A phenylalanine in a loop, set between a short helix and a strand, marks the site in question on the target, the HicB-like antitoxin of toxin-antitoxin system domain-containing protein. The binder is a helical miniprotein of 82 residues. All structures and outcomes here are model predictions, and experiments might show otherwise.

Target sequence: MEIVSYPAIFTPKDNEIQVDFPDLPEAFTQGKTMDEAMDFAKLGLAITLNDKLGHFEDAPAVSSLETLKQQHPDQIIKMVTVDLEQY

Starting binder: SERIRKRRILMVKVFLKLTEVLENDPALEKYSKSQIVKLTVKLVIAFFYANPEFDGDEDPDEIVKIIASNLTMDKVEELLNQ

Predicted starting complex, target first:
């Protein structure tokens, strides 16, 4: 079991919900609903971290959810959690 | 950059489609769903690494066909034993 969690910002735009990871910009994804956006966010996070580990890159430091909410008070910010051993 | 974001969106689409194809492949029936997911992650990462010119506008169905048609049982066993 290798649990990793990163905060993500969920932004409705053009009939999609965009998901941006402040600590992992390359893990961007989007979905049509909040549930789909969360599911795709988990996949995007897992793929991005697997790619970094395969190239011997370190996983970046995890930003504080509370700090991000203070910086972005009007945005939906949620932790996205995956077990890397599942991917 | 927009190119990197578009490639990531394409990778997720390919991942979802390829997982379904491999989960339904009779040759892979002995593998669990968890093993199929792990196999698919490795295949998608390797394929996109080998194709640095992709900018995210490619057809995910064509990519799935290419990966699936070139997959051998020797490669499956190699990837799942890493």
């Amino acid at each position: 079991m290798e649990i990793v969690s990163y905060p993500a910002i969920f932004t409705p735009k053009d009939n999609e919900i965009q998901v941006d990871f402040p600590d992992l910009p390359e893990a961007f994804t989007q979905g049509k609903t909040m549930d789909e956006a969360m599911d795709f966010a988990k996949l995007g996070l897992a793929i991005t971290l697997n790619d970094k580990l395969g190239h011997f890159e370190d996983a970046p430091a995890v930003s504080s959810l509370e700090t991000l909410k203070q910086q972005h008070p009007d945005q939906i910010i949620k932790m996205v959690t995956v077990d890397l051993e599942q991917y | 950059s927009e190119r990197i974001r578009k490639r990531r969106i394409l990778m997720v689409k390919v991942f979802l489609k390829l997982t379904e194809v491999l989960e339904n492949d009779p040759a892979l029936e002995k593998y669990s769903k968890s093993q199929i997911v792990k196999l698919t992650v490795k295949l998608v990462i390797a394929f996109f690494y080998a194709n640095p010119e992709f900018d995210g506008d490619e057809d995910p169905d064509e990519i799935v066909k290419i990966i699936a048609s070139n997959l051998t049982m020797d490669k499956v066993e190699e990837l799942l034993n890493q």

The binder's first helix lies across that phenylalanine, Phe28, and the target's hydrophobic Phe40, Leu43 and Ile47. Its second helix meets a more polar surface, around target Asn50 to His55 and Glu85 to Tyr87. Each variant is built on and compared with the working design, the best so far, which is initially the starting binder.

Does Lys38Ile favour or disfavour binding to the target?

Result: It strongly disfavours predicted binding. Lys38, in the binder's second helix, hydrogen-bonds to the backbone of target Glu85 and rests against Gln86 and Tyr87. With isoleucine, the binder cannot be placed reliably. A short, branched hydrocarbon side chain cannot donate that bond, which may explain the loss.

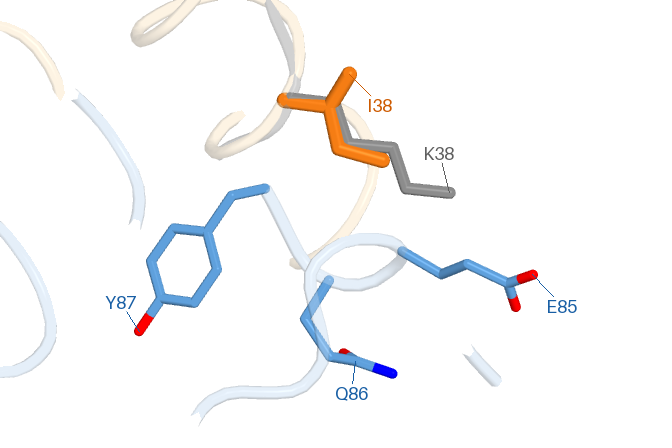
Lys38Ile beside target Glu85, Gln86 and Tyr87, with the old side chain gray, the new one orange and target residues blue. Here and below, any dashes link polar atoms that lie close in one sampled model; the discussion ignores those that don't recur across predictions.

Does Ile4Lys/Val12Gln leave binding intact?

Result: No, it impairs modelled binding. In the first helix, Ile4 originally touches target Glu26 and Val12 meets target Phe40. The binder now shifts: Lys4 forms a salt bridge with target Glu57, while Gln12 hydrogen-bonds to target Thr48 and the Gly44 backbone. Binder Arg5 loses its hold on target Asp20 and Phe28. The new polar contacts apparently fail to repay the losses, though neither edit can be blamed alone.

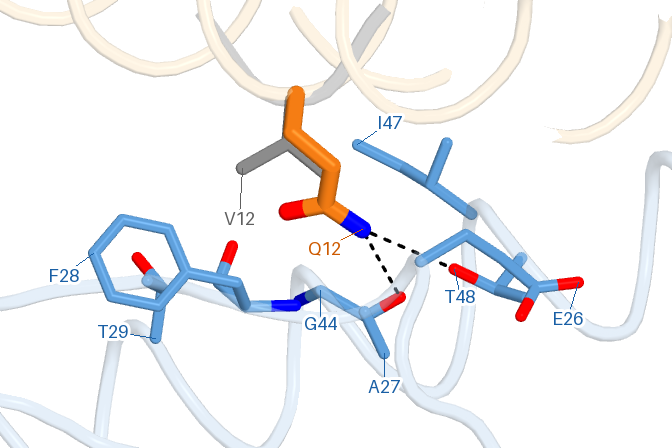
Val12Gln among target Ala27, Phe28, Gly44 and Thr48.

Is the Val12Tyr variant a stronger or a weaker binder than the working design?

Result: A much weaker one, by prediction. Valine's contact with target Phe40 gives way to a complex with no dependable arrangement. Tyrosine is probably too large for a place where the first helix lies close to the target.

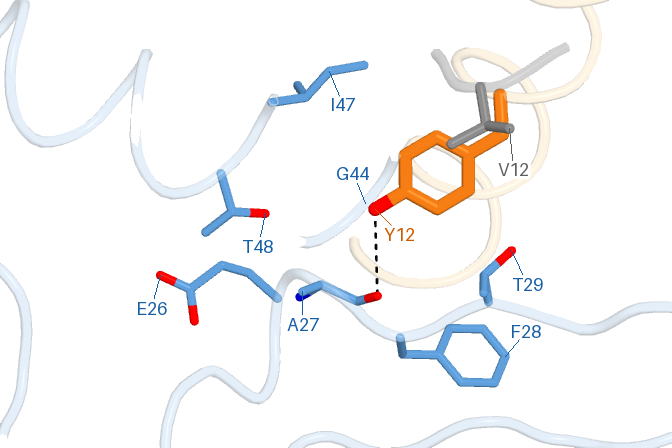
Val12Tyr with target Phe28, Gly44, Ile47 and Thr48.

Does binding drop with Arg8Gly/Lys38Leu?

Result: Yes, computed binding drops sharply. Arg8, in the first helix, normally hydrogen-bonds to target Thr48 and the Glu26 backbone, while Lys38 bonds to the target's Glu85 backbone. Neither replacement has a side chain able to do this, and no convincing complex emerges. With both helices edited together, the cost cannot be divided between them.

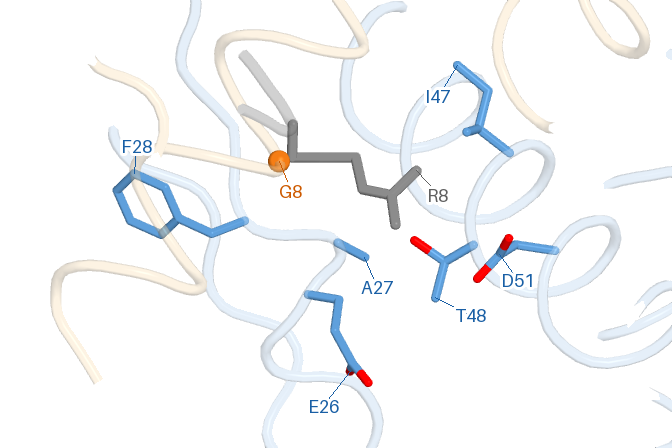
Arg8Gly near target Glu26, Phe28, Thr48 and Asp51.

Up, down or flat: how does Ile4Val/Met11Tyr affect binding?

Result: Far down, in the prediction. Ile4 leans on target Glu26, and Met11, also in the first helix, only grazes target Ile47. After the edits, the binder's position is uncertain. Valine offers less surface and tyrosine puts a rigid ring in place of a flexible chain, so lost packing, crowding or both could be responsible.

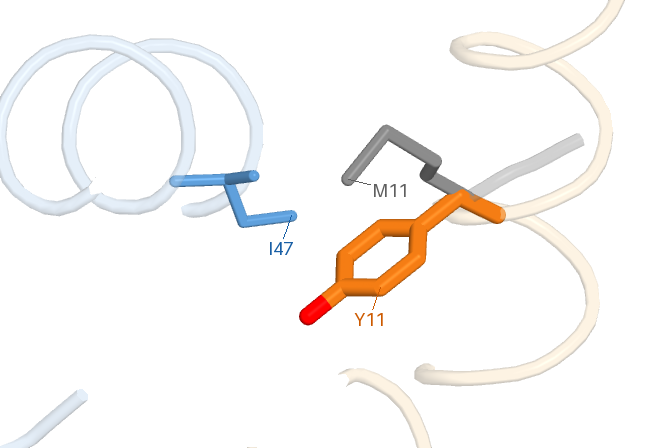
Met11Tyr next to target Ile47.

Is binding lower or higher after Tyr49Glu?

Result: Predicted binding is lower. Tyr49, in the second helix, lies against target His55. Glutamate finds no lasting partner, and the binder adopts a different pose. The aromatic ring likely supplies packing that a carboxylate cannot, and a negative charge may be unwelcome on this fairly acidic target.

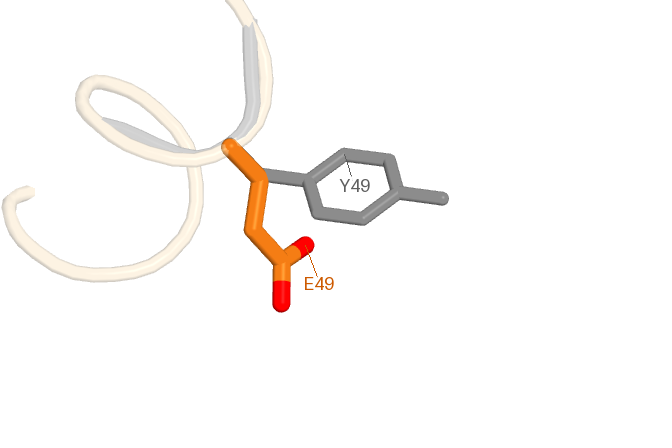
Tyr49Glu, with no target residue near enough to be drawn.

Does Ile9Arg favour or disfavour binding?

Result: It disfavours binding in the model. Ile9, in the first helix, sits against target Phe28 and Gln30. Arginine keeps Phe28 but trades Gln30 for Glu26, and as the binder shifts, its Arg5 parts from target Asp20 and Phe28. A compact hydrophobic side chain seems better at keeping this helix aligned than a long, charged one.

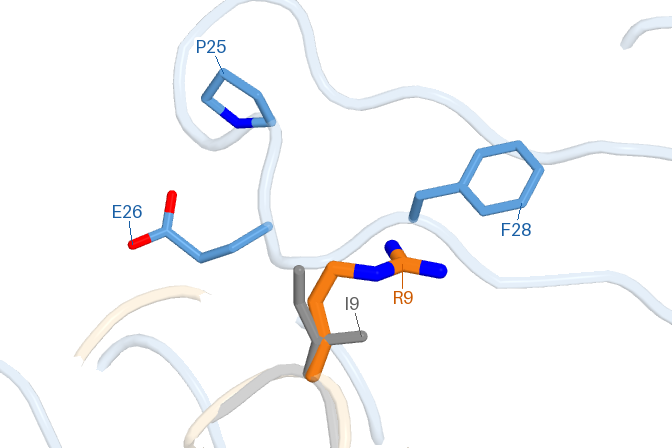
Ile9Arg alongside target Pro25, Glu26 and Phe28.

Does Lys38Tyr leave binding intact?

Result: No, it is expected to impair binding severely. Where lysine engages target Glu85, Gln86 and Tyr87, tyrosine yields no trustworthy placement. Since an aromatic ring fares as poorly as isoleucine, the position probably needs lysine's flexible reach and charged, hydrogen-bonding tip.

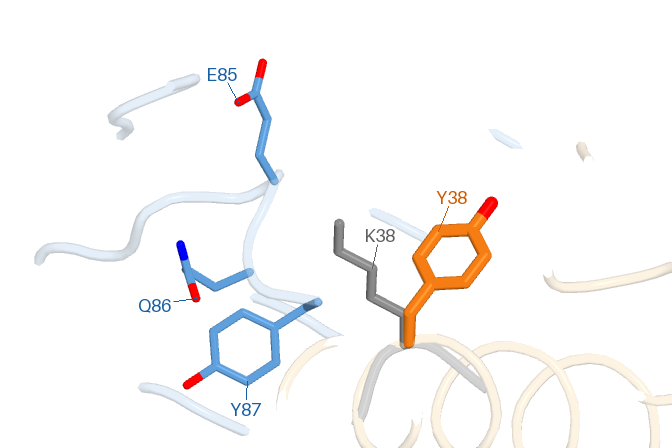
Lys38Tyr beside target Glu85, Gln86 and Tyr87.

Which better describes Arg5Ile/Ile9Val, a stronger binder or a weaker one?

Result: A far weaker predicted binder. In the working design, Arg5 forms a salt bridge with target Asp20, and both Arg5 and Ile9 touch target Phe28. The variant settles into no clear pose. Removing the charge pair is a plausible cause, but valine also offers less packing surface, and these effects are not separated.

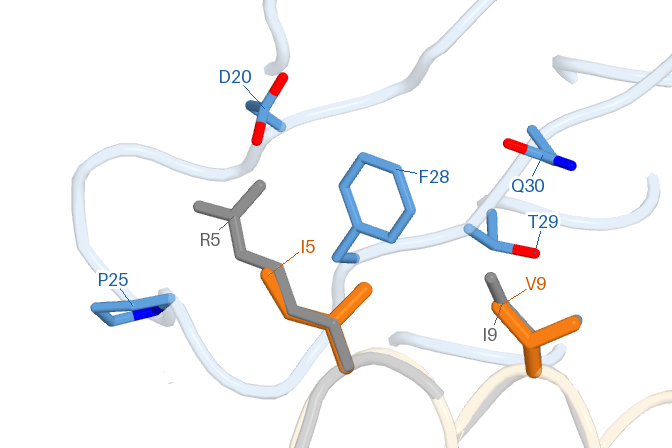
Arg5Ile/Ile9Val with target Asp20, Phe28, Thr29 and Gln30.

Does binding to the target drop with Arg5Lys/Val41Trp?

Result: Yes, modelled binding falls steeply. Arg5 pairs with target Asp20, while Val41, in the second helix, fits against target Asn50 and Tyr87. The edited binder has no reliable fit. Lysine keeps the charge but lacks arginine's flat hydrogen-bonding group, and tryptophan may overfill valine's space. Either edit could do the damage.

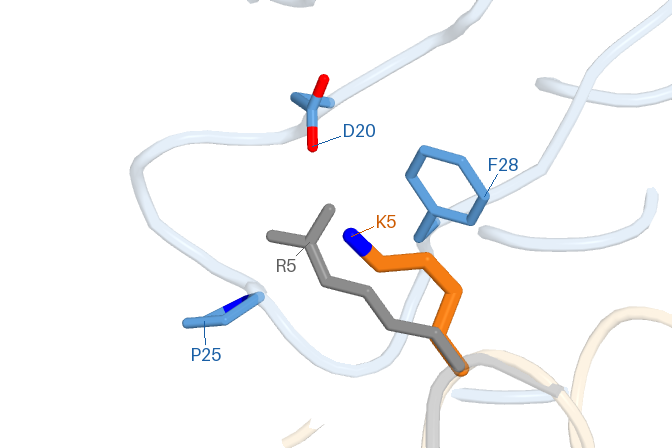
Arg5Lys near target Asp20, Pro25 and Phe28.

Does Ser34Lys/Ala68Lys send binding up, send it down or leave it flat?

Result: Predicted binding goes up, and both edits enter the working design. Ser34, in the second helix, just brushes target Gln86, and lysine lightly touches Glu85 as well. Position 68, in the third helix, has no stable target contact before or after. Binder Ile4 and Lys38 actually lose their packing against target Glu26 and Gln86, respectively, so the contacts do not explain the gain. Extra positive charge may suit the acidic target, but neither edit is tested alone.

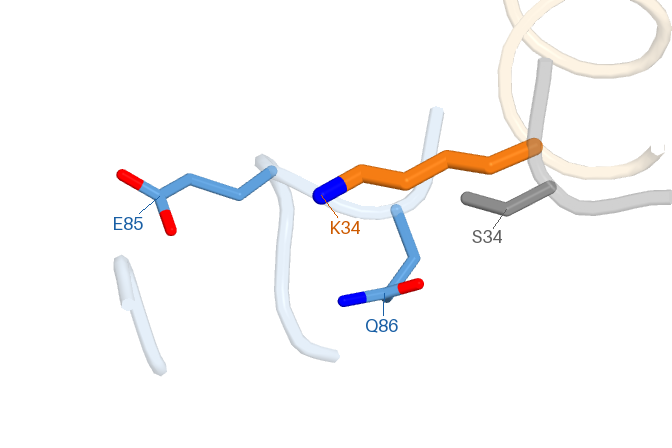
Ser34Lys next to target Glu85 and Gln86.

Is binding lower or higher after Met11Lys?

Result: Neither; it is computed to be essentially the same, and the edit is not kept. Methionine's faint contact with target Ile47 is replaced by a salt bridge to target Asp51. The binder shifts, its Arg8 pairing with target Glu26 while its Arg5 leaves target Asp20 and Phe28. Gains and losses appear to cancel, so a new salt bridge has to be weighed against what it displaces.

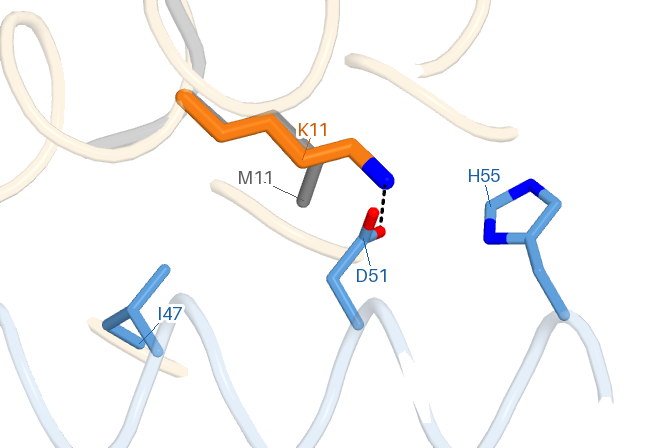
Met11Lys with target Ile47, Asp51 and His55.

Does Phe54Val favour or disfavour binding?

Result: It favours predicted binding and is carried forward. Position 54 lies in a binder loop, where neither side chain keeps contact with the target. Elsewhere, binder Arg8 gains a hydrogen bond to the backbone of target Gly44. The effect is presumably indirect, perhaps through how the loop sets the helices, but the contacts leave the cause open.

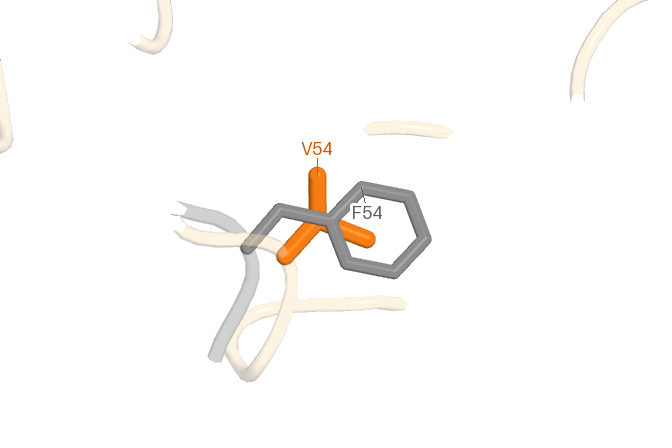
Phe54Val, with no target residue close enough to appear.

Does Arg8Gly, on its own, leave binding intact?

Result: Yes, and it greatly improves modelled binding, so it joins the working design. Arginine's hydrogen bonds to target Thr48 and the backbones of Glu26 and Gly44 disappear, and glycine only skims target Glu26 and Phe28. Its neighbours in the first helix gain packing, however: Ile4 with target Pro25, Ile9 with target Thr29, and Val12 with target Leu43. Removing a bulky side chain probably lets the helix settle more snugly. This suggests that Arg8Gly/Lys38Leu suffers from losing Lys38, although that variant also has a different background.

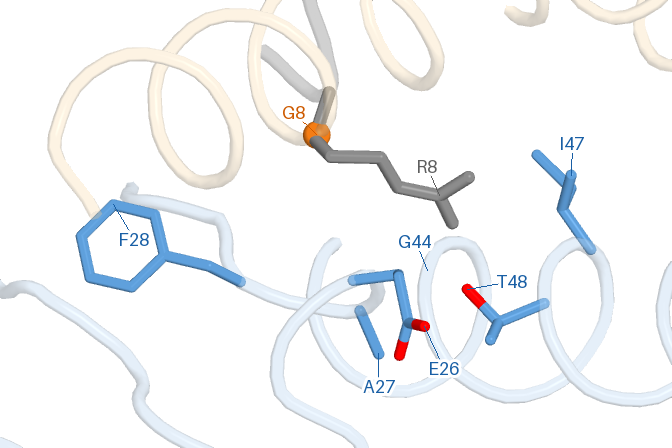
Arg8Gly among target Glu26, Phe28, Gly44 and Thr48.

Is the Arg5Thr variant a stronger or a weaker binder than the working design?

Result: A much weaker one, as computed. Arg5 bridges to target Asp20 and lies along target Phe28, whereas the threonine variant cannot be positioned with confidence. Threonine is uncharged and probably too short for either job. This single edit supports the role for Arg5 that the paired edits only suggest.

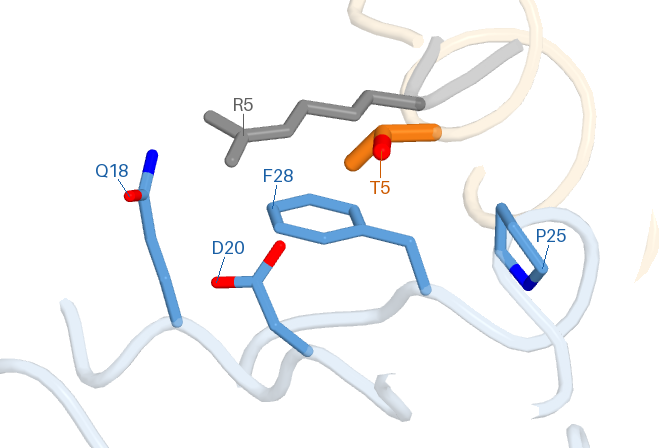
Arg5Thr near target Gln18, Asp20, Pro25 and Phe28.

Does binding drop with Ile45Tyr?

Result: Yes, predicted binding drops a long way. Ile45, in the second helix, nestles against target Asn50 and Asp51. Tyrosine keeps Asp51 and reaches target Ile47, but gives up Asn50. The larger ring may fit poorly here, though this modest exchange of contacts does not fully explain so large a loss.

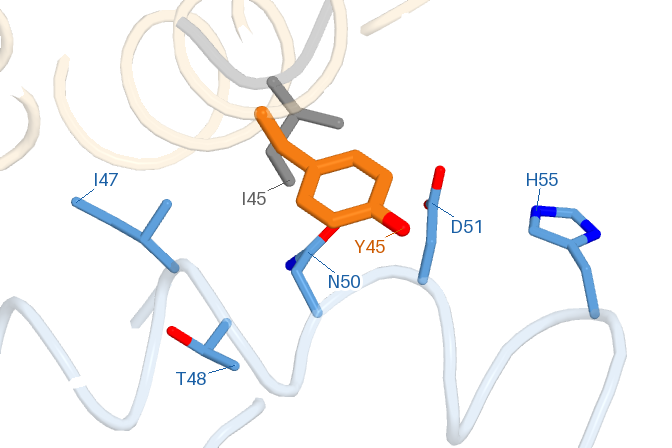
Ile45Tyr with target Ile47, Asn50, Asp51 and His55.

The best design overall carries Arg8Gly/Ser34Lys/Phe54Val/Ala68Lys. It is predicted to bind far better than the starting binder, with a confidently modelled interface.

Final binder: SERIRKRGILMVKVFLKLTEVLENDPALEKYSKKQIVKLTVKLVIAFFYANPEVDGDEDPDEIVKIIKSNLTMDKVEELLNQ

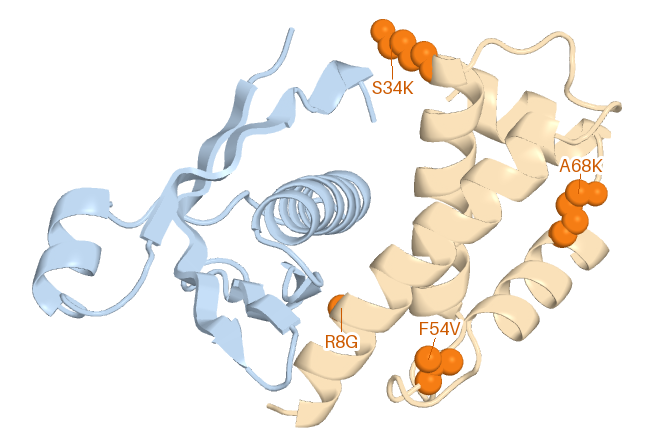
The whole final complex, with the target pale blue, the binder pale orange and the side chains that differ from the start as orange spheres.

Against this target, the predictions favour a closely fitting first helix. It has arginine at position 5 to pair with target Asp20, isoleucine at 9 against target Phe28, and a small hydrophobic valine at 12 against target Phe40 and Leu43. Binder Ile4, Met11, Phe15 and Leu16 complete that face. At position 8, glycine is preferred to arginine despite the hydrogen bonds given up.

On the second helix, the predictions favour lysine at 38 for the backbone of target Glu85, compact branched side chains at 41 and 45 around target Asn50, and tyrosine at 49 against target His55. Lysines at binder positions 34 and 68, taken together, and valine at 54 also help, for less certain reasons. The changes to avoid are large aromatic rings at 12 and 45, and possibly at 11 and 41, a long charged side chain at 9, an acidic one at 49, and the loss of Arg5 or Lys38.